Student: What surface of the target does this binder cover?

Tutor: It covers a patch of strands, loops and short helical stretches on a TF-B3 domain-containing protein from Acer, where arginines and lysines lie among aromatic rings and prolines. The structures and outcomes here are all computed predictions, and real binding may differ.

Student: The target sequence is: MAVIFSKHLRRTDINSSKLVVPTGALRRHFRLILGGRHSMDLPVMDWVGGLWNFRLWTRPNGPYEKPVFTVDWAPFVKEKGLREGDELIFSVNQDGDGGFQYKILVQRRPHSFTLCGEPIVTDVNEMAPYIVPNHPYELNLFS

The starting minibinder, with 65 residues and three helices, is: SARERMREFDRQTRRDKRRFKREFFANGGTQAEYERAYDDWKETKPDPEGDRLEAEEEAEEAAAA

This is the structural model for those sequences.
């Protein structure tokens, strides 16, 4: 399992139906897989075994690259209840047939503030359900 | 036209990149830091022409399905 990229979700990632993919991920990984194409559909597995089509799309022309995931990104945001600040981890296993199995994990950490020199965790009043704290399989324990 | 809008956006993007680079070094940035800073800048910069092209391609594929 290799991490391709991680990021904290921005407001636009939640509200625009597109996830902005870090350009380092394009340079290190996706450019090779694209093989000259500007877009491709990626089957991506989530932490409960759900499958999503995230279309990687890049500009076909021009001096500016801003790769995005589209298609199922907006349904994914809605189904999982993603919020600005959530940490997204996108990873890959290379299968034995020379293909790739992509996996997505999204985690939410409790907020903390310092008050009088002591940290305060703010997750007690309006705790969003942990999406997957560090173990994808644990989400099923709360259904 | 769409072609003229894309050319104008690309010219503005090149100007914005030159301004970003100039300001980065003027504010004490180093060459070693610049490549990461430029990647971060690209990641957060809006690309409305790219968004329009992507939406057109998705619409064309949906109509063909």
């Amino acid at each position: 399992m290799a991490v391709i990229f991680s990021k904290h979700l921005r407001r636009t990632d939640i509200n625009s139906s597109k996830l902005v993919v870090p350009t380092g991920a394009l340079r290190r990984h996706f450019r090779l897989i694209l093989g000259g194409r500007h877009s491709m559909d990626l089957p991506v597995m989530d932490w409960v075994g759900g499958l999503w089509n995230f279309r990687l799309w890049t500009r076909p022309n021009g001096p500016y690259e801003k790769p995005v995931f589209t298609v199922d990104w907006a349904p994914f945001v809605k189904e999982k209840g993603l919020r600005e600040g959530d940490e997204l981890i996108f990873s890959v296993n290379q299968d034995g047939d020379g293909g790739f199995q992509y996996k997505i994990l999204v985690q939410r950490r409790p907020h903390s503030f310092t008050l009088c020199g002591e940290p305060i965790v703010t997750d007690v009043n309006e705790m969003a359900p942990y999406i997957v704290p560090n173990h994808p399989y644990e989400l099923n324990l709360f259904s | 036209s769409a072609r003229e809008r894309m050319r104008e956006f690309d010219r503005q993007t090149r100007r914005d990149k030159r301004r970003f680079k100039r300001e980065f070094f003027a504010n004490g940035g180093t060459q070693a830091e610049y490549e990461r800073a430029y990647d971060d800048w690209k990641e957060t910069k809006p690309d409305p022409e790219g968004d329009r092209l992507e939406a057109e391609e998705e619409a064309e594929e949906a109509a063909a399905a």

What happens on changing the binder's glutamate 35 to valine and aspartate 47 to asparagine?

Tutor: Glu35 has no steady contact, while Asp47 forms a salt bridge with target Arg59 and lies against Tyr64 and Lys66. The design scores below the start, which remains our reference, the best design so far. No reliable pose emerges, so contacts cannot show which substitution is responsible.

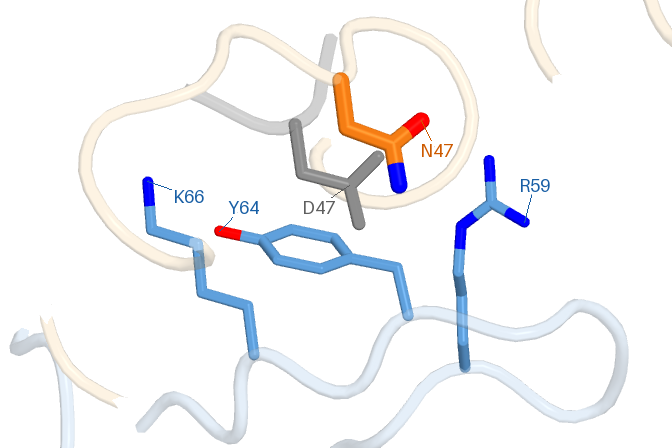
Aspartate 47 to asparagine, overlaid on the earlier pose, with the old side chain gray, the new one orange, and target Arg59, Tyr64 and Lys66 blue. Throughout, dashed lines are the polar contacts of just the one model drawn; the description keeps to bonds found in a majority of the models.

Student: What about aspartate 10 to glutamate with glutamate 54 to proline?

Tutor: Asp10 pairs with target Arg59 and touches Pro63; Glu54 pairs with target Lys18 and meets Trp57 and Thr70. Predicted binding is weaker, and the placement is uncertain. Proline lacks a backbone amide hydrogen and may disrupt the third helix.

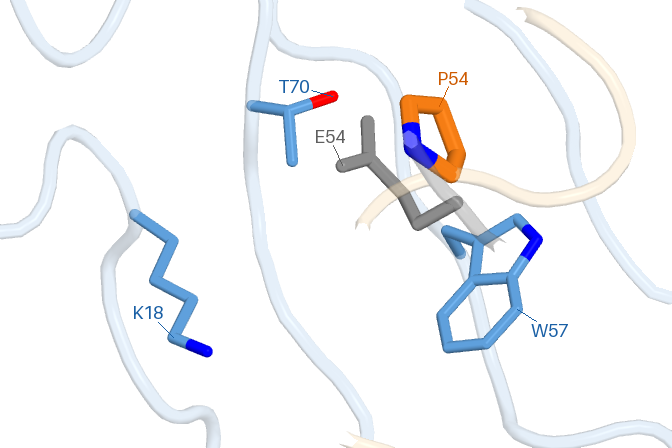
Glutamate 54 to proline, beside target Lys18, Trp57 and Thr70.

Student: And threonine 13 to phenylalanine with glutamate 61 to histidine?

Tutor: Thr13 touches target Tyr64, and Glu61 pairs with target Arg55. This design scores above the reference and replaces it. Phe13 reaches both target Pro63 and Tyr64, while His61 only grazes target Asp41 and Arg55. Broader nonpolar contact plausibly helps, as may new salt bridges from binder Asp40 and Asp51 to target Arg10 and Lys18, respectively.

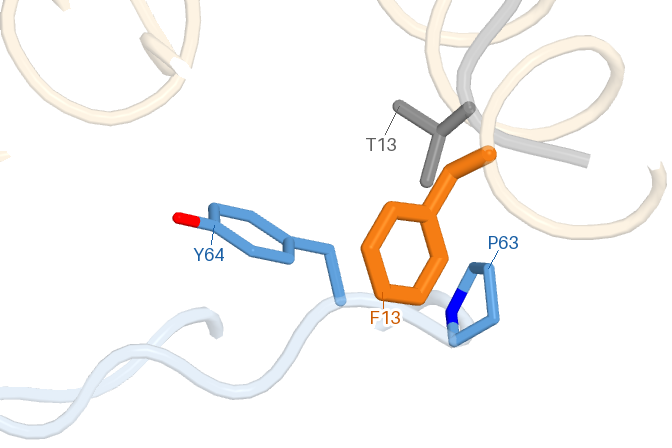
Threonine 13 to phenylalanine, beside target Pro63 and Tyr64.

Student: How about phenylalanine 9 to tyrosine, arginine 14 to proline and leucine 53 to lysine?

Tutor: On the target, Phe9 touches Tyr64, Arg14 touches Pro63, and Leu53 touches Trp57 and Pro60. The combination is predicted to be very damaging, with no dependable pose. Proline may break the first helix, and lysine puts charge against nonpolar rings.

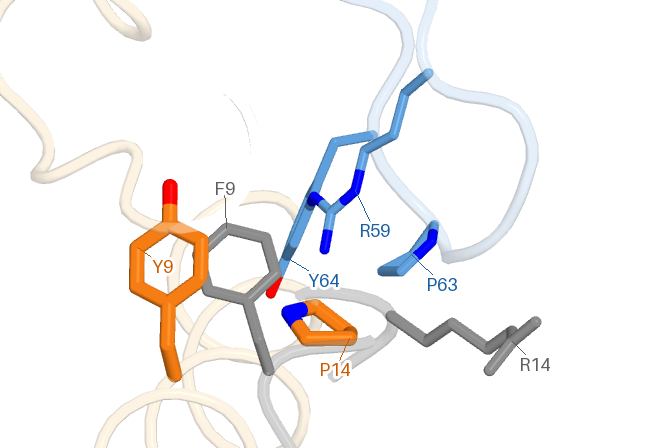
Phenylalanine 9 to tyrosine and arginine 14 to proline, near target Arg59, Pro63 and Tyr64.

Student: Aspartate 39 to tyrosine with lysine 42 to arginine?

Tutor: Both original residues hydrogen-bond to target Thr23; Asp39 also touches target Pro22, and Lys42 target Tyr64 and Glu65. The design scores below the reference. Both replacements keep those other neighbors but lose Thr23, which probably accounts for the decline.

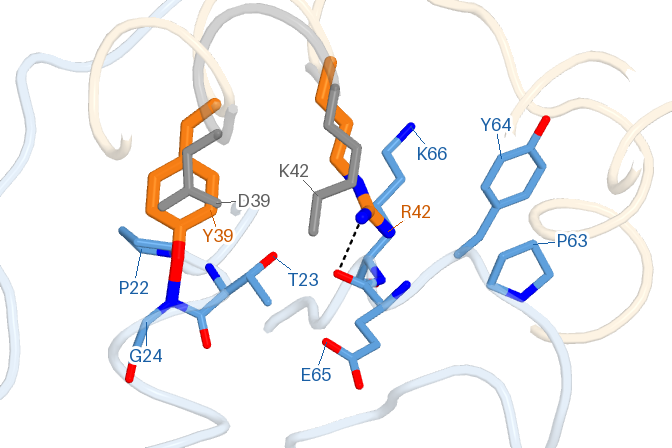
Lysine 42 to arginine and aspartate 39 to tyrosine, near target Pro22, Thr23, Tyr64 and Glu65.

Student: What of aspartate 47 to tryptophan and glutamate 54 to tyrosine?

Tutor: These acids pair with target Arg59 and Lys18, respectively. Predicted binding is weaker. The rings rest against the same partners, but both salt bridges disappear, and binder Leu53 leaves target Pro60. Extra bulk apparently does not repay the lost polar contacts.

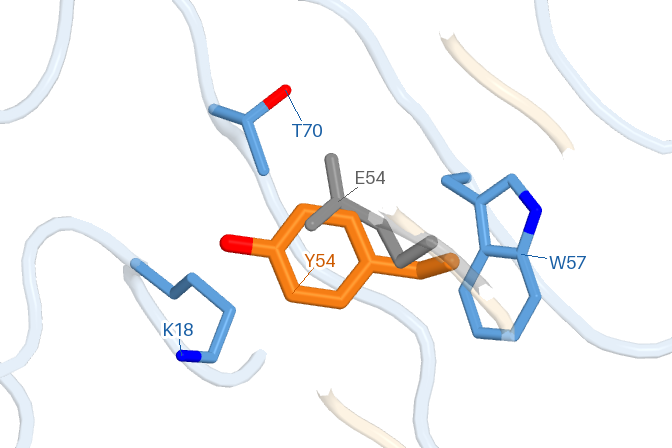
Glutamate 54 to tyrosine, beside target Lys18, Trp57 and Thr70.

Student: And glutamate 35 to valine with aspartate 40 to glutamate?

Tutor: In the current reference, Glu35 pairs with target Arg28 and Asp40 with target Arg10. The design scores below it and cannot be placed reliably. Valine removes a charge, while the longer glutamate may fit its partner less well.

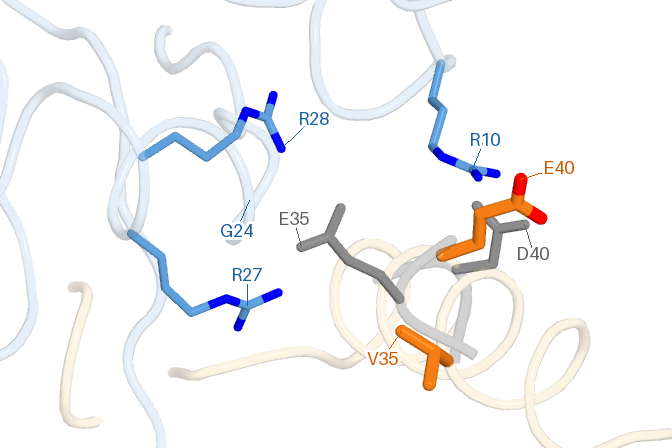
Aspartate 40 to glutamate and glutamate 35 to valine, near target Arg10, Arg27 and Arg28.

Student: Lysine 42 to asparagine with glutamate 43 to isoleucine?

Tutor: Lys42 meets target Thr23, Tyr64 and Glu65; Glu43 pairs with target Lys7 and Arg10 and touches Val20. Predicted binding is stronger, and both substitutions are kept. Asn42 retains target Tyr64, and Ile43 lies against target Arg10 and Val20. Polar contacts are lost, so the contacts alone do not explain the gain.

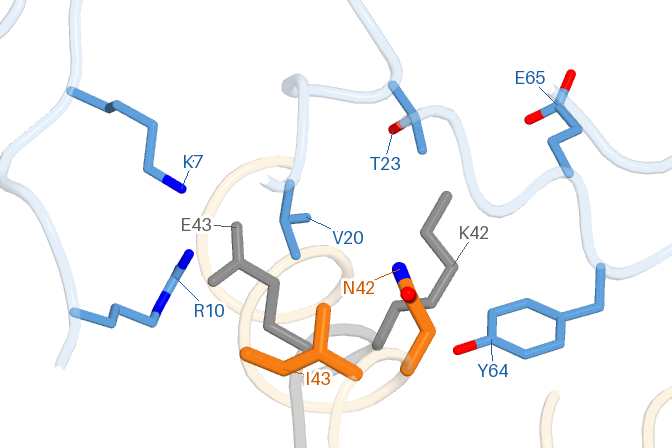
Glutamate 43 to isoleucine and lysine 42 to asparagine, near target Arg10, Val20, Thr23 and Tyr64.

Student: What about phenylalanine 13 to isoleucine, aspartate 51 to methionine and histidine 61 to serine?

Tutor: Phe13 covers target Pro63 and Tyr64, Asp51 pairs with target Lys18 and Lys66, and His61 now hydrogen-bonds to target Asp41 and Arg55. The design scores far below the reference, with its pose unresolved. It may weaken three separate attachment points at once.

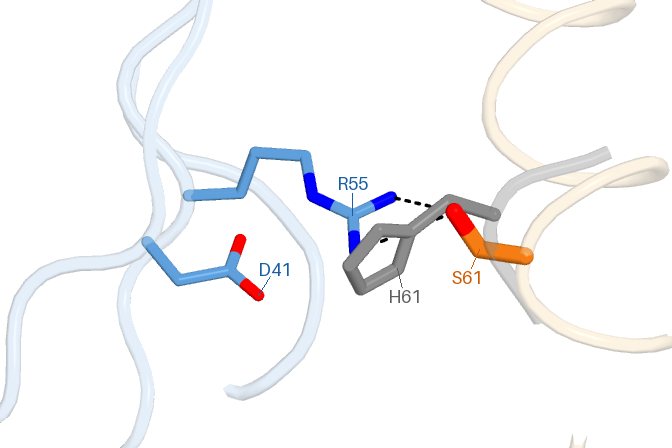
Histidine 61 to serine, beside target Asp41 and Arg55.

Student: Aspartate 39 to phenylalanine with glutamate 54 to isoleucine?

Tutor: Asp39 hydrogen-bonds to the side chain and backbone of target Thr23, and Glu54 pairs with target Lys18. Predicted binding is much weaker. There is no trustworthy pose, but neither replacement side chain can make those polar interactions, a likely cost.

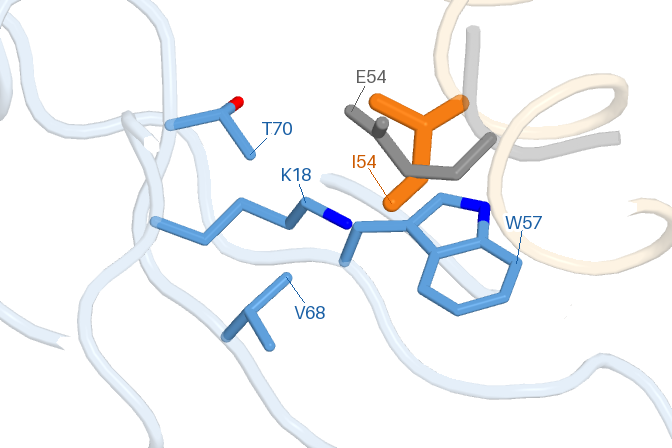
Glutamate 54 to isoleucine, beside target Lys18, Trp57 and Thr70.

Student: How about methionine 6 to phenylalanine and aspartate 51 to tyrosine?

Tutor: Met6 rests against target Arg59, and Asp51 bridges target Lys18 and Lys66. The pair is predicted to be very damaging and leaves the placement uncertain. Losing an acid between two lysines could be responsible, as could crowding by either ring.

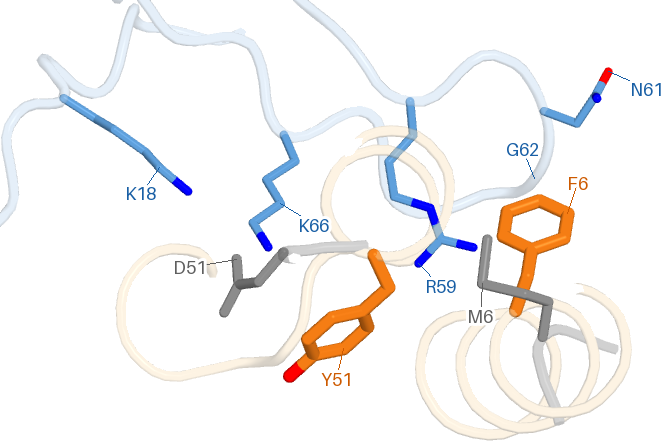
Aspartate 51 to tyrosine and methionine 6 to phenylalanine, overlaid on the earlier pose near target Lys18, Arg59 and Lys66.

Student: And arginine 14 to leucine, aspartate 51 to methionine and glutamate 58 to arginine?

Tutor: Arg14 touches target Pro63, Asp51 holds those same lysines, and Glu58 touches target Val71. This scores far below the reference, again without a reliable pose. All three designs lacking Asp51 fall sharply, suggesting that its charge matters, although none changes it alone.

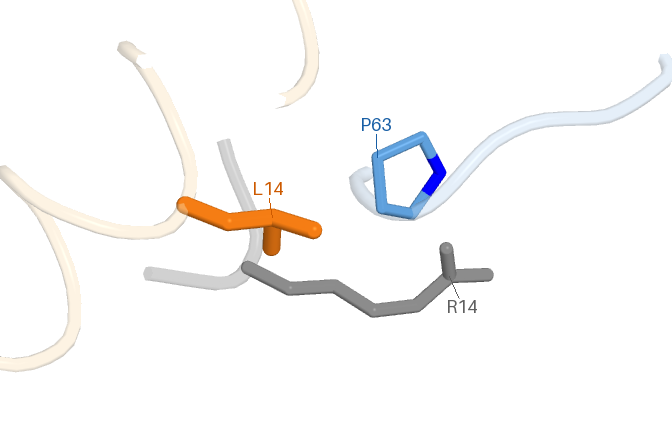
Arginine 14 to leucine, beside target Pro63.

Student: What of lysine 17 to arginine, alanine 32 to glutamate and asparagine 42 to isoleucine?

Tutor: Lys17 sits near the like charge of target Arg27, Ala32 has no steady partner, and Asn42 meets target Tyr64. Predicted binding is much stronger, making this the reference. Arg17 hydrogen-bonds to the backbone of target Pro63, Ile42 nestles against target Tyr64 and Lys66, and Glu32 has no steady partner either. Binder Tyr38 and Lys45 also gain hydrogen bonds to that target loop, so a better grip on it is the likely reason.

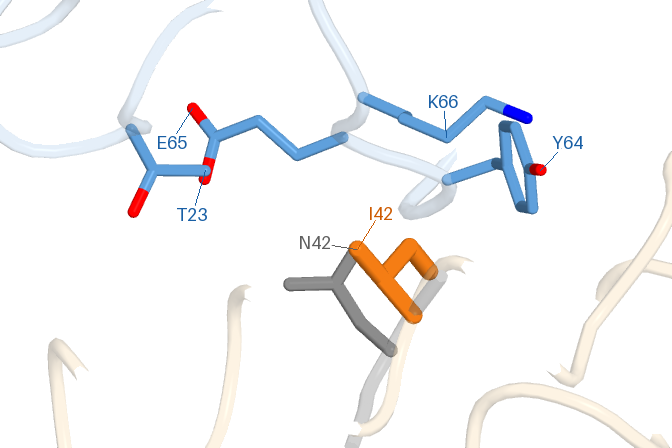
Asparagine 42 to isoleucine, beside target Thr23, Tyr64, Glu65 and Lys66.

Student: Arginine 17 to valine with aspartate 47 to tyrosine?

Tutor: Arg17 holds the backbone of target Pro63, and Asp47 pairs with target Arg59 beside Tyr64. The design scores far below the reference. The binder shifts, Val17 makes no steady contact, and Tyr47 keeps only target Tyr64. Losing both polar links probably loosens the fit.

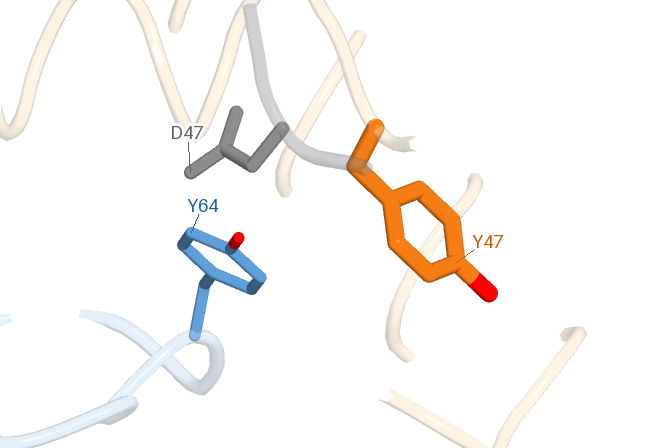
Aspartate 47 to tyrosine beside target Tyr64, with the old binder overlaid on the new pose.

Student: And phenylalanine 13 to valine with isoleucine 42 to leucine?

Tutor: Phe13 covers target Pro63 and Tyr64, while Ile42 touches target Tyr64 and Lys66. The pair is predicted to be very damaging. Val13 keeps both partners, but Leu42 loses target Lys66, and binder Met6, Phe9 and Tyr38 lose contacts with the same loop. Size and shape seem to matter beyond simply being nonpolar.

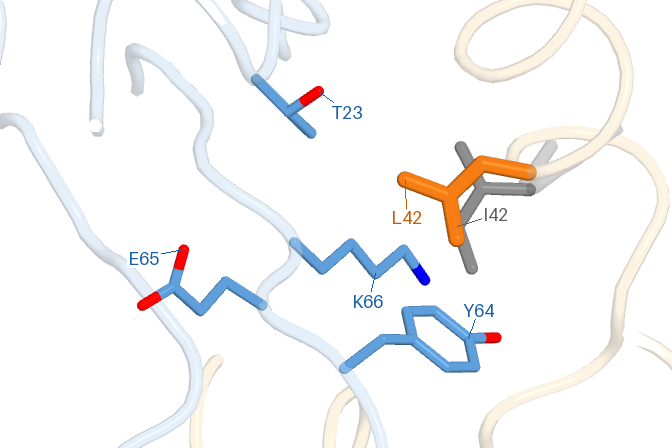
Isoleucine 42 to leucine, beside target Thr23, Tyr64, Glu65 and Lys66.

Student: Phenylalanine 9 to leucine with arginine 14 to lysine?

Tutor: Phe9 touches target Tyr64, and Arg14 target Pro63. Predicted binding is much weaker. Lys14 keeps its partner, but Leu9 has none, and binder Met6 and Asp10 lose their interactions with target Arg59. The phenylalanine ring may help seat the first helix.

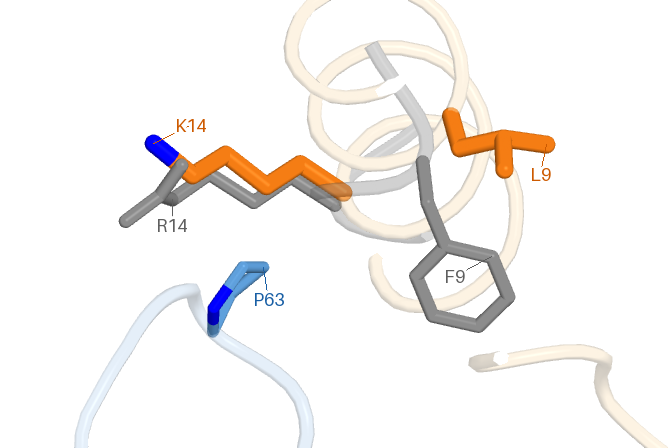
Arginine 14 to lysine and phenylalanine 9 to leucine, with target Pro63 and the old binder overlaid on the new pose.

Student: What about isoleucine 42 to glutamine and isoleucine 43 to glutamate?

Tutor: Ile42 lies against target Tyr64 and Lys66, while Ile43 only brushes target Arg10, Thr12 and Val20. This scores far below the reference. Glu43 regains salt bridges with target Lys7 and Arg10, but Gln42 loses target Lys66, and binder Tyr38 loses its hydrogen bond to target Glu65. Fit around that loop may outweigh the recovered charge pairs.

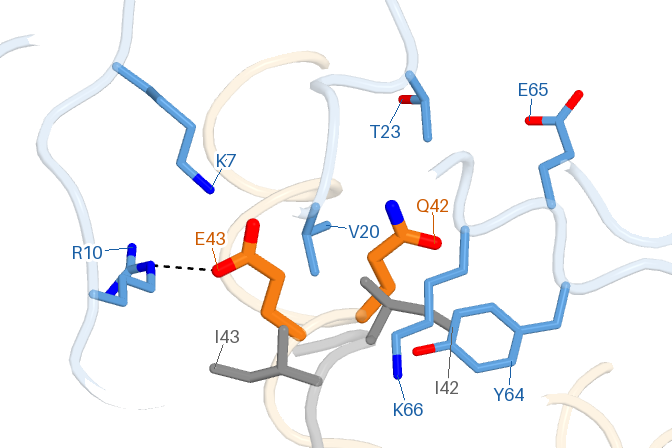
Isoleucine 42 to glutamine and isoleucine 43 to glutamate, near target Lys7, Arg10, Tyr64 and Lys66.

Student: Aspartate 47 to glycine with histidine 61 to glutamate?

Tutor: Asp47 meets target Arg59 and Tyr64; His61 hydrogen-bonds to target Asp41 and touches Arg55. The combination is predicted to be very damaging, with no settled pose. Glycine may slacken the binder's loop, and glutamate may repel target Asp41.

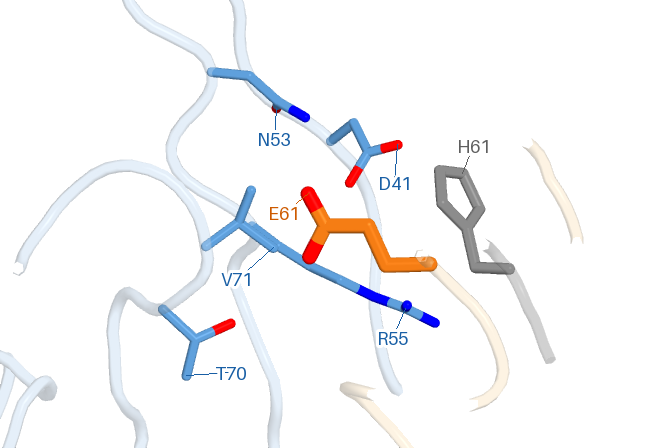
Histidine 61 to glutamate, overlaid on the earlier pose near target Asp41 and Arg55.

Student: And arginine 14 to leucine with aspartate 47 to asparagine?

Tutor: Arg14 touches target Pro63, and Asp47 pairs with target Arg59 beside Tyr64. The design scores above the reference, and both substitutions stay. Leu14 rests on target Pro63, while Asn47 hydrogen-bonds to target Arg59 and still touches Tyr64. Leucine may help by removing positive charge near a basic surface. Each substitution also appears in an earlier, lower-scoring design, so a combination's result need not apply to each member.

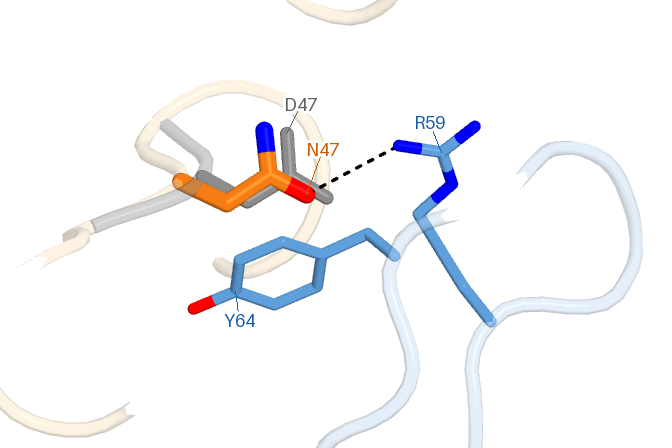
Aspartate 47 to asparagine, beside target Arg59 and Tyr64.

Student: Which design is best overall?

Tutor: That one, which scores far above the start. It carries forward Phe13, Leu14, Arg17, Glu32, Ile42, Ile43, Asn47 and His61, and its sequence is: SARERMREFDRQFLRDRRRFKREFFANGGTQEEYERAYDDWIITKPNPEGDRLEAEEEAEHAAAA

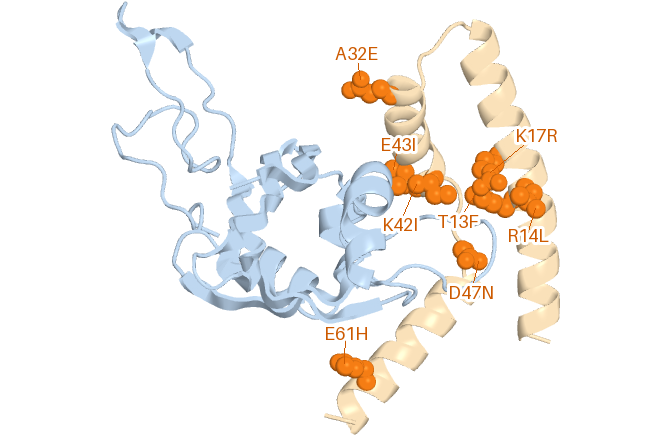
The final complex, with the target pale blue, the binder pale orange, and side chains that differ from the start as orange spheres.

Student: So what does this target want from a binder?

Tutor: The predictions favor a close fit around the target loop from Arg59 to Lys66. On the binder, that means phenylalanines at 9 and 13, isoleucine at 42, nonpolar support from Met6 and Leu14, and hydrogen bonds from Arg17 and Tyr38 to the loop's backbone. Target Arg59 suits binder Asp10 and a small polar residue at 47, which need not be charged.

Around that center, they favor binder acids facing target bases: Glu35 toward Arg27 and Arg28, Asp40 toward Arg10, and Asp51 and Glu54 toward Lys18. Binder Asp39 and His61 supply hydrogen bonds to target Thr23 and Asp41, respectively, while binder Leu53 and Glu57 cover target Trp57.

They disfavor prolines within the helices, bulky uncharged replacements for the contacting acids, and smaller side chains at 9 and 13. Because the substitutions always come in groups, each preference for a single position remains an inference.